# Shaping a Minibinder Against a Redoxin Domain

The starting design is a 92-residue minibinder that lays four strands and a loop against its target, a redoxin domain-containing protein from Chloroflexota. All complexes here are modelled, and all binding outcomes are predictions rather than measurements.

Target sequence: MELTPKLPLHKIVPLFTLPDKHGEPLNLAKQRGRNHLALLIFGPDIQPRAYLQELAASAEAWKQLPARGLVVVPDEDSAGALGSLPFSVLIDGAGRVRNQFLPAGAVAGVFALDRYGDLYHQWLVSNAAALPSATEIDGWLQAISMQCSI

Starting binder: MKKIKDLSKEELVEVAFKFLKRELGLELDDEDSTIEFVEVPPDPNGEKLYAIITIKVKFPVVIENLPDNVQAEVDGGETDFVIKLDEEEVNQ

Folding the sequences together gives this model.
């Protein structure tokens, strides 16, 4: 099945406000101007823990760009199953956010954003084996950082 | 033809307010809104000729069909708008 992106490149991605594990809201509109963003959105049909643990080693290097990781999962049980990660974890209980970002057939997506919320690259996947490596994500975040620093 | 780099922040804000009025029917003033962010990103390669404006509106706005250069979110009884203006928008 071919995955057709919902979001155009070089446009600001949809905004949202979602609670973290503690119920504290994070509003994407308030994240402007500081950090580039690796936005990682997971639906209910994929288990992201092993993948996110592999990415965790990159979180410190991303801070130097500067960039950060933001993870969206479908429910509190999914968030709890992740354990401790160096990423903000948000809960999309109603599915509105993943429906805005993910096309039909995608179980997850990774979105490389600049510090203004512009989409530079997206990886849309139908299975966990297709998720981008830390090196691929880092390469895009580095490229974004070099454009914005000059 | 106006270039984004030649407009002041005040001129960019005027364009954004005119855009919101024209496209969404929102007539805003200083008591209804706050300009939270206005920036023209660096463009060393000439590939990113745009401005980003963030406006907080002090009431909820129900928006069903946004232009593709606008995103909005209702939060806490207010509405955040993020608007990406390019040279097409500033030359209307």
């Amino acid at each position: 099945m071919e995955l057709t992106p919902k979001l155009p490149l070089h446009k600001i991605v949809p905004l949202f406000t979602l609670p973290d594990k503690h119920g504290e809201p994070l509003n994407l509109a308030k994240q402007r101007g500081r950090n580039h963003l690796a936005l990682l959105i997971f639906g209910p049909d994929i288990q992201p823990r092993a993948y996110l643990q592999e990415l965790a080693a990159s979180a410190e290097a991303w801070k130097q760009l500067p960039a950060r990781g933001l993870v969206v999962v479908p429910d509190e049980d999914s968030a709890g199953a992740l354990g401790s990660l160096p990423f903000s974890v948000l809960i999309d209980g109603a599915g509105r956010v993943r429906n805005q970002f993910l096309p039909a057939g995608a179980v997850a997506g990774v979105f490389a954003l600049d510090r203004y919320g512009d989409l530079y690259h997206q990886w849309l996947v139908s299975n966990a084996a297709a998720l981008p490596s830390a090196t691929e994500i880092d390469g895009w975040l580095q490229a974004i950082s070099m454009q914005c620093s000059i | 033809m106006k270039k984004i780099k030649d407009l002041s922040k005040e001129e960019l804000v005027e364009v954004a307010f005119k855009f919101l009025k024209r496209e969404l029917g929102l007539e805003l003033d200083d008591e209804d809104s706050t300009i939270e962010f206005v920036e023209v990103p660096p463009d060393p390669n000439g590939e990113k000729l745009y401005a980003i404006i963030t406006i907080k509106v002090k009431f909820p706005v129900v928006i069903e069909n946004l232009p593709d250069n606008v995103q909005a979110e209702v939060d806490g009884g207010e509405t955040d708008f993020v608007i990406k203006l390019d040279e097409e928008e500033v030359n209307q």

Binder residues Q71, E73, V82 and K84 follow the target stretch from H10 to T17, combining packing with hydrogen bonds to its backbone. Binder F37, E39, P41 and I52 gather around target Y116. Binder E36, D75 and D80 face target N27 and K30, while the binder loop holding P44 and K48 reaches target I150 and Y120. This design serves as the first lead.

## 1. P41→L

Should the P41→L mutant bind worse than the starting design?

Result: Yes, it is predicted to bind worse and is dropped.

Binder P41 sits in a loop, resting against target Y116. Leucine is also nonpolar, but it is larger and lacks the ring that restrains the backbone. The mutant has no reliable modelled pose, so poorer fit or a looser loop can only be inferred.

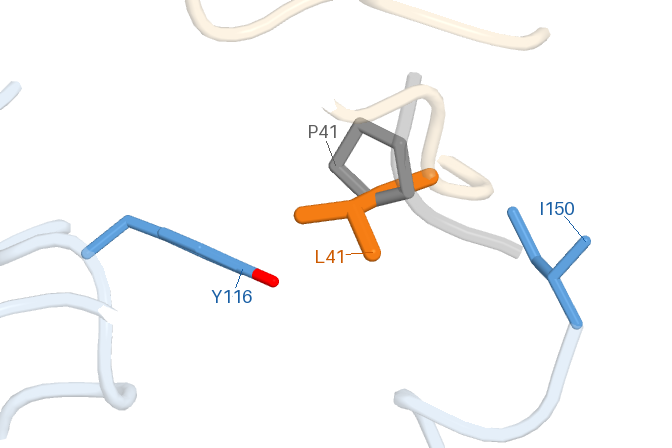
P41→L near target Y116 and I150, with the old side chain gray, the new one orange and target residues blue. Throughout, dashed lines are the polar contacts of just the one model drawn; some don't hold up in repeat predictions, and the text doesn't count them.

## 2. I52→A and D80→N

Which direction does binding move with I52→A and D80→N?

Result: Downward, by prediction, so neither edit is kept.

In the binder, I52 on strand 2 touches target Y116. D80, on its strand 4, meets target A29, hydrogen-bonds to N27 and forms a salt bridge with K30. The edits remove nonpolar bulk and a negative charge; either loss could matter, and the mutant cannot be placed with confidence.

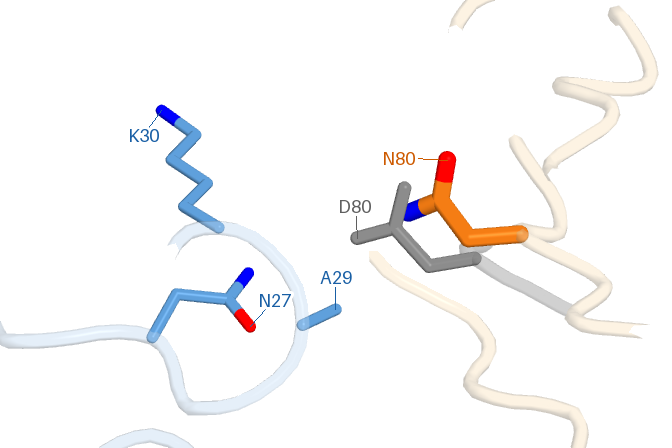
D80→N beside target N27, A29 and K30.

## 3. E36→A and K48→R

Is the mutant with E36→A and K48→R a better binder than the current lead?

Result: No, it is predicted to be poorer, and the lead stands.

Binder E36, on strand 1, pairs with the charge of target K30, and binder loop residue K48 hydrogen-bonds to target Y120. Alanine cannot form a salt bridge, while arginine keeps lysine's charge but changes its reach. With no dependable pose, the cause remains open.

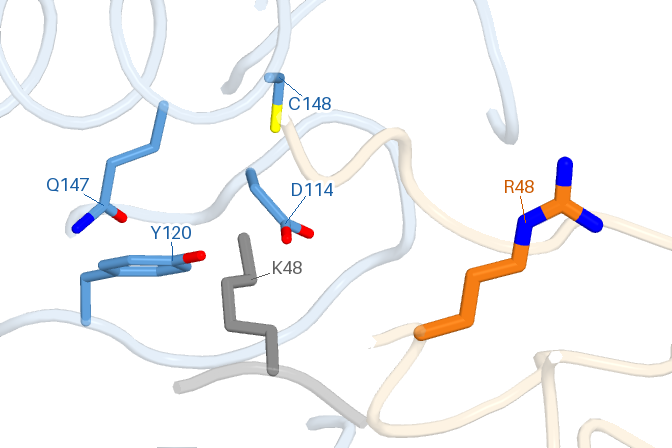
K48→R, laid onto the earlier design's pose, with target D114, Y120, Q147 and C148.

## 4. E39→I

Is E39→I worth making?

Result: Probably not; binding is predicted to fall, so E39 stays.

This glutamate on binder strand 1 forms a salt bridge with target R115 and both touches and hydrogen-bonds to Y116. Isoleucine could offer only packing. Lost polar contacts are a plausible explanation, though no convincing bound arrangement emerges.

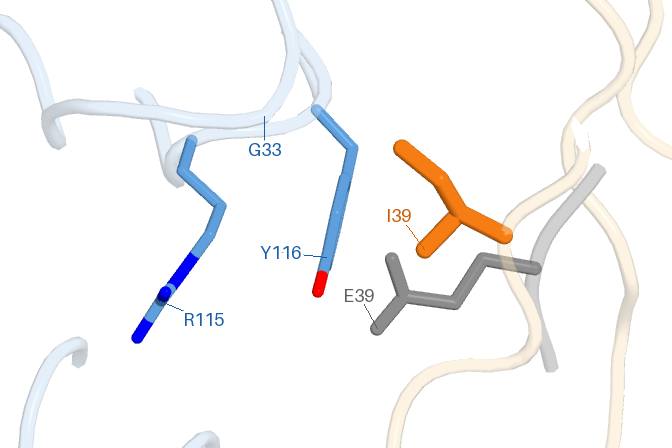
E39→I with target G33, R115 and Y116.

## 5. Q71→W

How does Q71→W affect the bound state?

Result: The modelled bound state is destabilised, and the edit is discarded.

From strand 3, binder Q71 lies along target I12, V13, P14 and L15 and hydrogen-bonds to the I12 backbone. Tryptophan's broad, rigid ring probably cannot reproduce that fit, although its placement is uncertain.

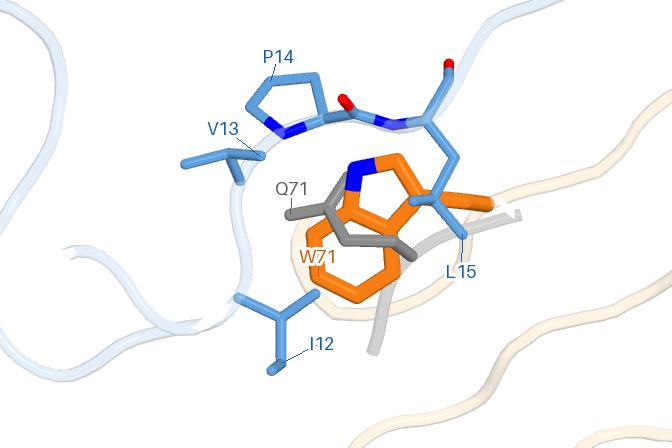
Q71→W alongside target I12, V13, P14 and L15.

## 6. D43→R

Should D43→R leave binding weaker than in the current lead?

Result: No, predicted binding improves, and this mutant becomes the lead.

Binder loop residue D43 has no lasting contact with the target. The longer arginine reaches target Y120 and hydrogen-bonds to it, while neighbouring binder P44 settles against target Q147. Both changes may help seat the loop.

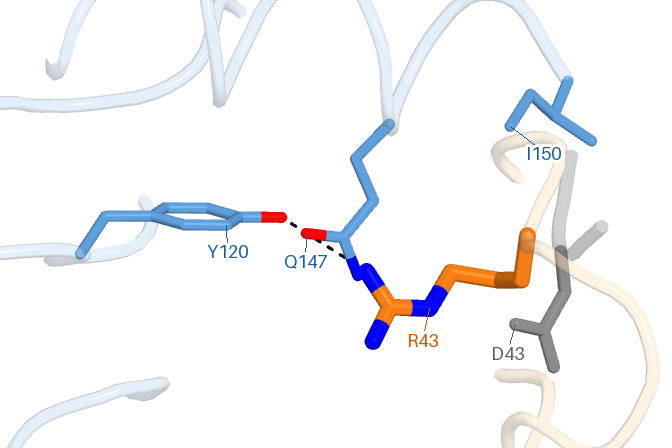
D43→R near target Y120, Q147 and I150.

## 7. N45→Q

Which way does binding move when N45→Q is added?

Result: Predicted binding stays about level, and the edit is left out.

Neither amide makes a persistent target contact from this binder loop position, so the extra length appears to have nothing to engage.

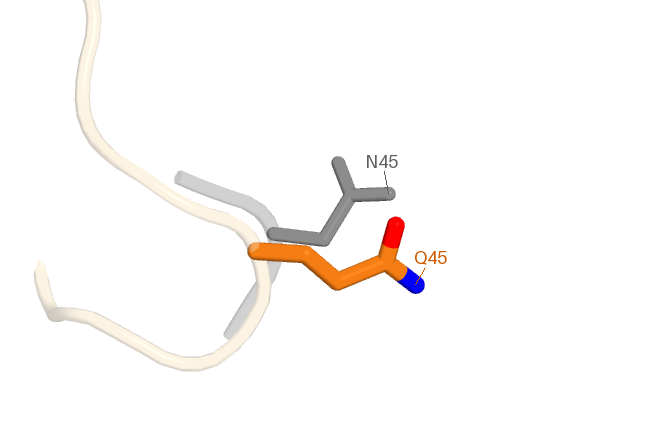
N45→Q, with no target residue close enough to draw.

## 8. P44→M

Does P44→M make a better binder than the current lead?

Result: No, their predictions are on par, so proline remains.

Binder P44 rests on target Q147. Methionine only grazes target Q147, S149 and I150, while binder V82 picks up contact with target R32. These shifts seem to amount to little overall.

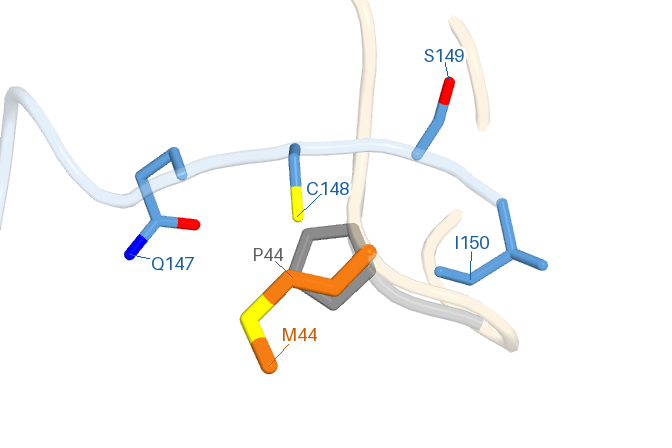
P44→M beside target Q147, C148, S149 and I150.

## 9. E39→M and D80→S

Are E39→M and D80→S worth making together?

Result: Probably not; a large fall in binding is predicted, and both are dropped.

In the current lead, binder E39 touches and hydrogen-bonds to target Y116, while binder D80 engages target N27, A29 and K30. Methionine is a poor hydrogen-bond partner, and serine is short and uncharged. No trustworthy pose results. Both positions have appeared in earlier setbacks, but their shares here cannot be separated.

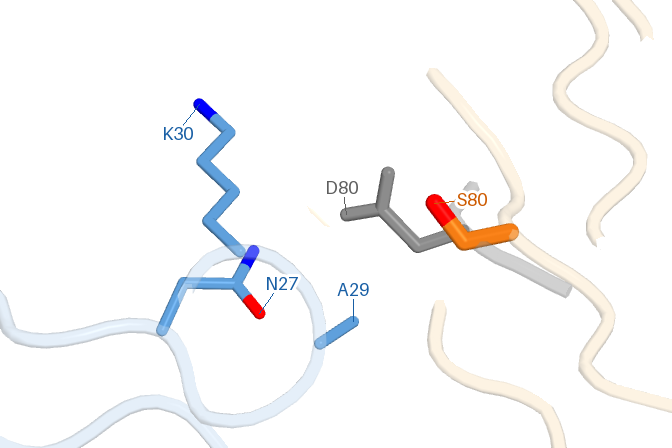
D80→S with target N27, A29 and K30.

## 10. E73→P

What does E73→P do to the bound state?

Result: It is predicted to be strongly destabilised; the lead is unchanged.

Binder E73, on strand 3, lies against target L15 and F16, hydrogen-bonds to the backbone and side chain of T17, and forms a salt bridge with R96. Proline lacks the carboxylate and may also distort the strand, though the mutant yields no firm pose to inspect.

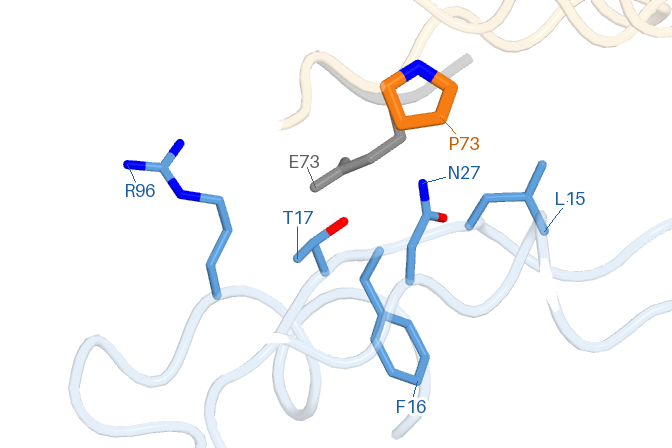
E73→P among target L15, F16, T17, N27 and R96.

## 11. E73→Y

Should the E73→Y mutant bind worse than the current lead?

Result: Yes, far worse by prediction, so glutamate is retained.

Tyrosine suits strands and can hydrogen-bond, yet this mutant also lacks a credible pose. Taken with proline, it suggests that strand shape is not the whole story: glutamate's size and charge probably matter beside target T17 and R96.

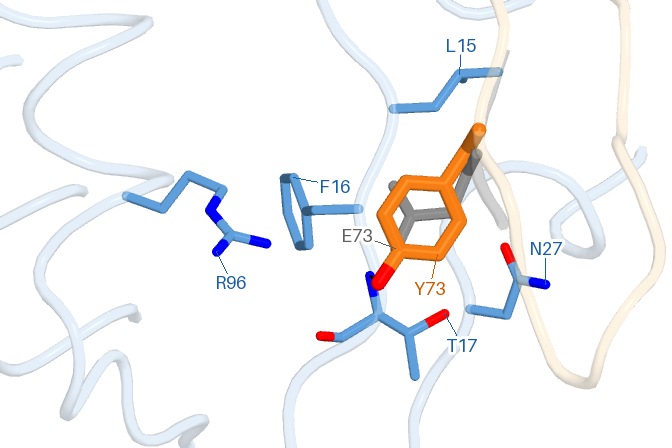
E73→Y among target L15, F16, T17, N27 and R96.

## 12. P41→S

In which direction does P41→S shift binding?

Result: Predicted binding goes down, and the edit is set aside.

Small, polar serine replaces the binder ring that rests on target Y116, and the bound arrangement becomes uncertain. Since leucine also falls short, proline's particular shape or stiffness seems more important than size or greasiness alone.

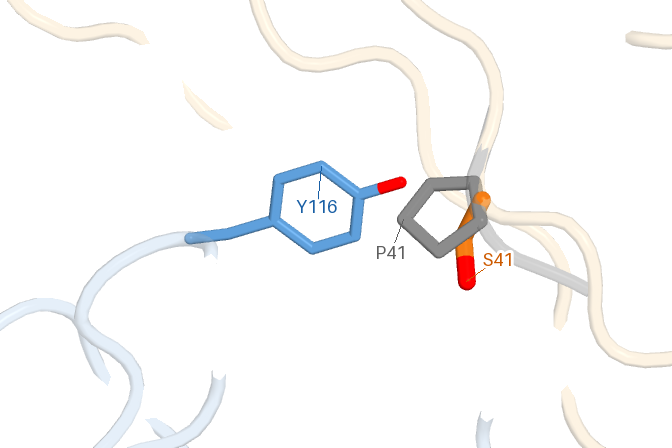
P41→S next to target Y116.

## 13. I52→V

Is the I52→V mutant a better binder than the current lead?

Result: No, they are predicted to be comparable, and the lead stands.

Binder I52 now touches target I12 and Y116. Valine, one carbon smaller, keeps only the Y116 contact, suggesting that reaching target I12 from here adds little.

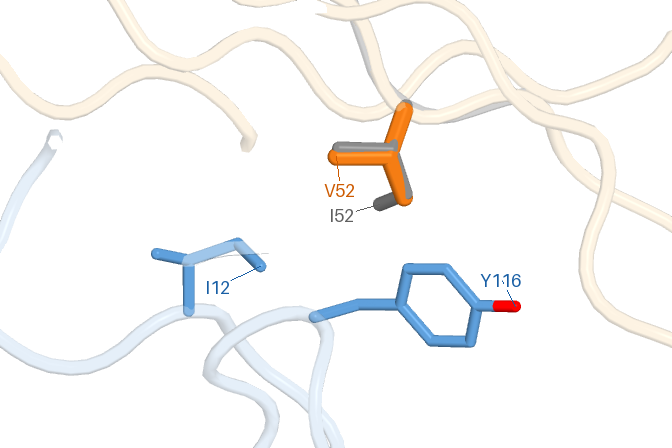
I52→V with target I12 and Y116.

## 14. I52→Y

Is I52→Y worth making?

Result: Probably, yes. A large gain in binding is predicted, and this mutant takes the lead.

Binder Y52 preserves the packing against target I12 and Y116, and also touches and hydrogen-bonds to D118. Elsewhere, binder D68 meets target K11, and binder K84 regains contact with target I12. Tyrosine's advantage plausibly comes from carrying a hydroxyl out to the carboxylate, which neither isoleucine nor valine can do.

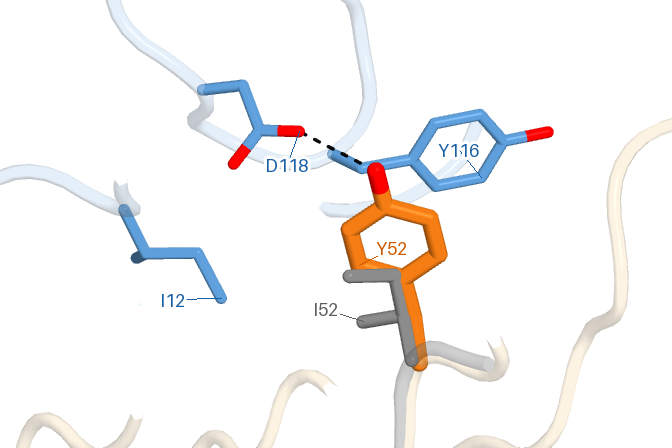
I52→Y with target I12, Y116 and D118.

## 15. T54→D and A72→S

How do T54→D and A72→S affect the bound state?

Result: The modelled bound state is stabilised, and both edits join the lead.

On binder strand 2, T54 only brushes target R32, whereas aspartate lies against it and forms a salt bridge. Binder position 72, on strand 3, skims target L15 before and after. The gain comes although binder E36 loses its bridge to target K30 and binder Y52 loses contact with target I12. The new charge pair is a plausible cause, but neither edit is tested alone.

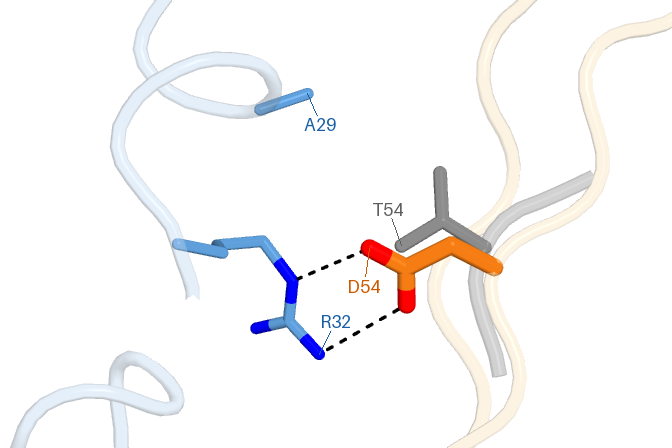
T54→D beside target A29 and R32.

## 16. P44→M

Should P44→M, made on this newer lead, weaken binding?

Result: No, about the same binding is expected, and the edit is not kept.

Binder P44 sits against target Q147, which methionine scarcely reaches. A similar outcome in two backgrounds suggests that this loop position is more tolerant than binder position 41.

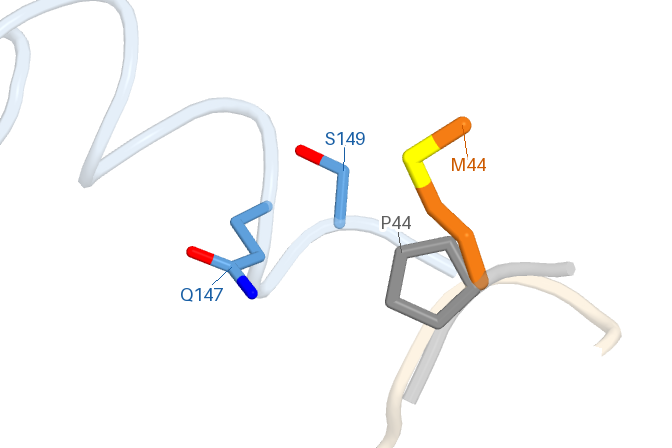
P44→M near target Q147 and S149.

## 17. D75→A

Where does binding move with D75→A?

Result: Hardly anywhere, by prediction, so the current lead stays.

Binder D75, on strand 3, hydrogen-bonds to target N27; alanine makes only glancing contact with target T17 and N27. Binder Y52 recovers contact with target I12, while binder P44 leaves target Q147. The hydrogen bond appears dispensable, or its loss is offset.

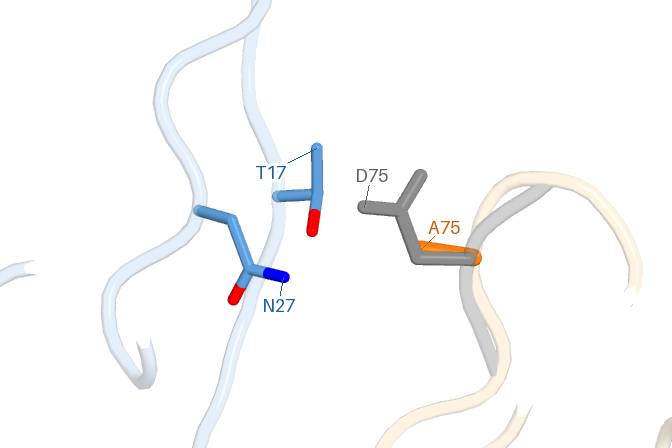
D75→A beside target T17 and N27.

## What this target wants from a binder

The best design carries D43→R, I52→Y, T54→D and A72→S. It is predicted to bind far better than the start, with a confidently modelled interface.

Final binder: MKKIKDLSKEELVEVAFKFLKRELGLELDDEDSTIEFVEVPPRPNGEKLYAYIDIKVKFPVVIENLPDNVQSEVDGGETDFVIKLDEEEVNQ

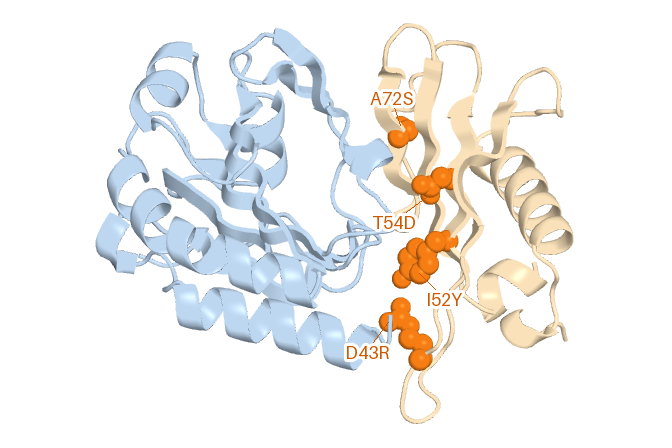
The final complex, with the target pale blue, the binder pale orange and side chains that differ from the start as orange spheres.

Around target Y116 and D118, the predictions favor packing combined with well-placed polar groups: tyrosine at binder position 52, proline at 41 and glutamate at 39. Along target I12 to T17, they favor a slender glutamine at binder 71 and a glutamate at 73 that also pairs with target R96. Binder F37, V82 and K84 contact the target in both the starting and final designs, but are untested.

The predictions also favor aspartate at binder 54, facing target R32, though only tested alongside serine at binder 72. Arginine is preferred to aspartate at binder 43, yet its hydrogen bond to target Y120 is absent from the final interface, leaving the reason unsettled. Keeping binder D80 is prudent, on the evidence of paired edits alone.

Binder positions 44, 45 and 75 tolerate the edits tried, without predicted benefit. The changes to avoid are replacing binder P41, making E39 nonpolar, putting a bulky ring at 71 and, above all, trading away the carboxylate at 73.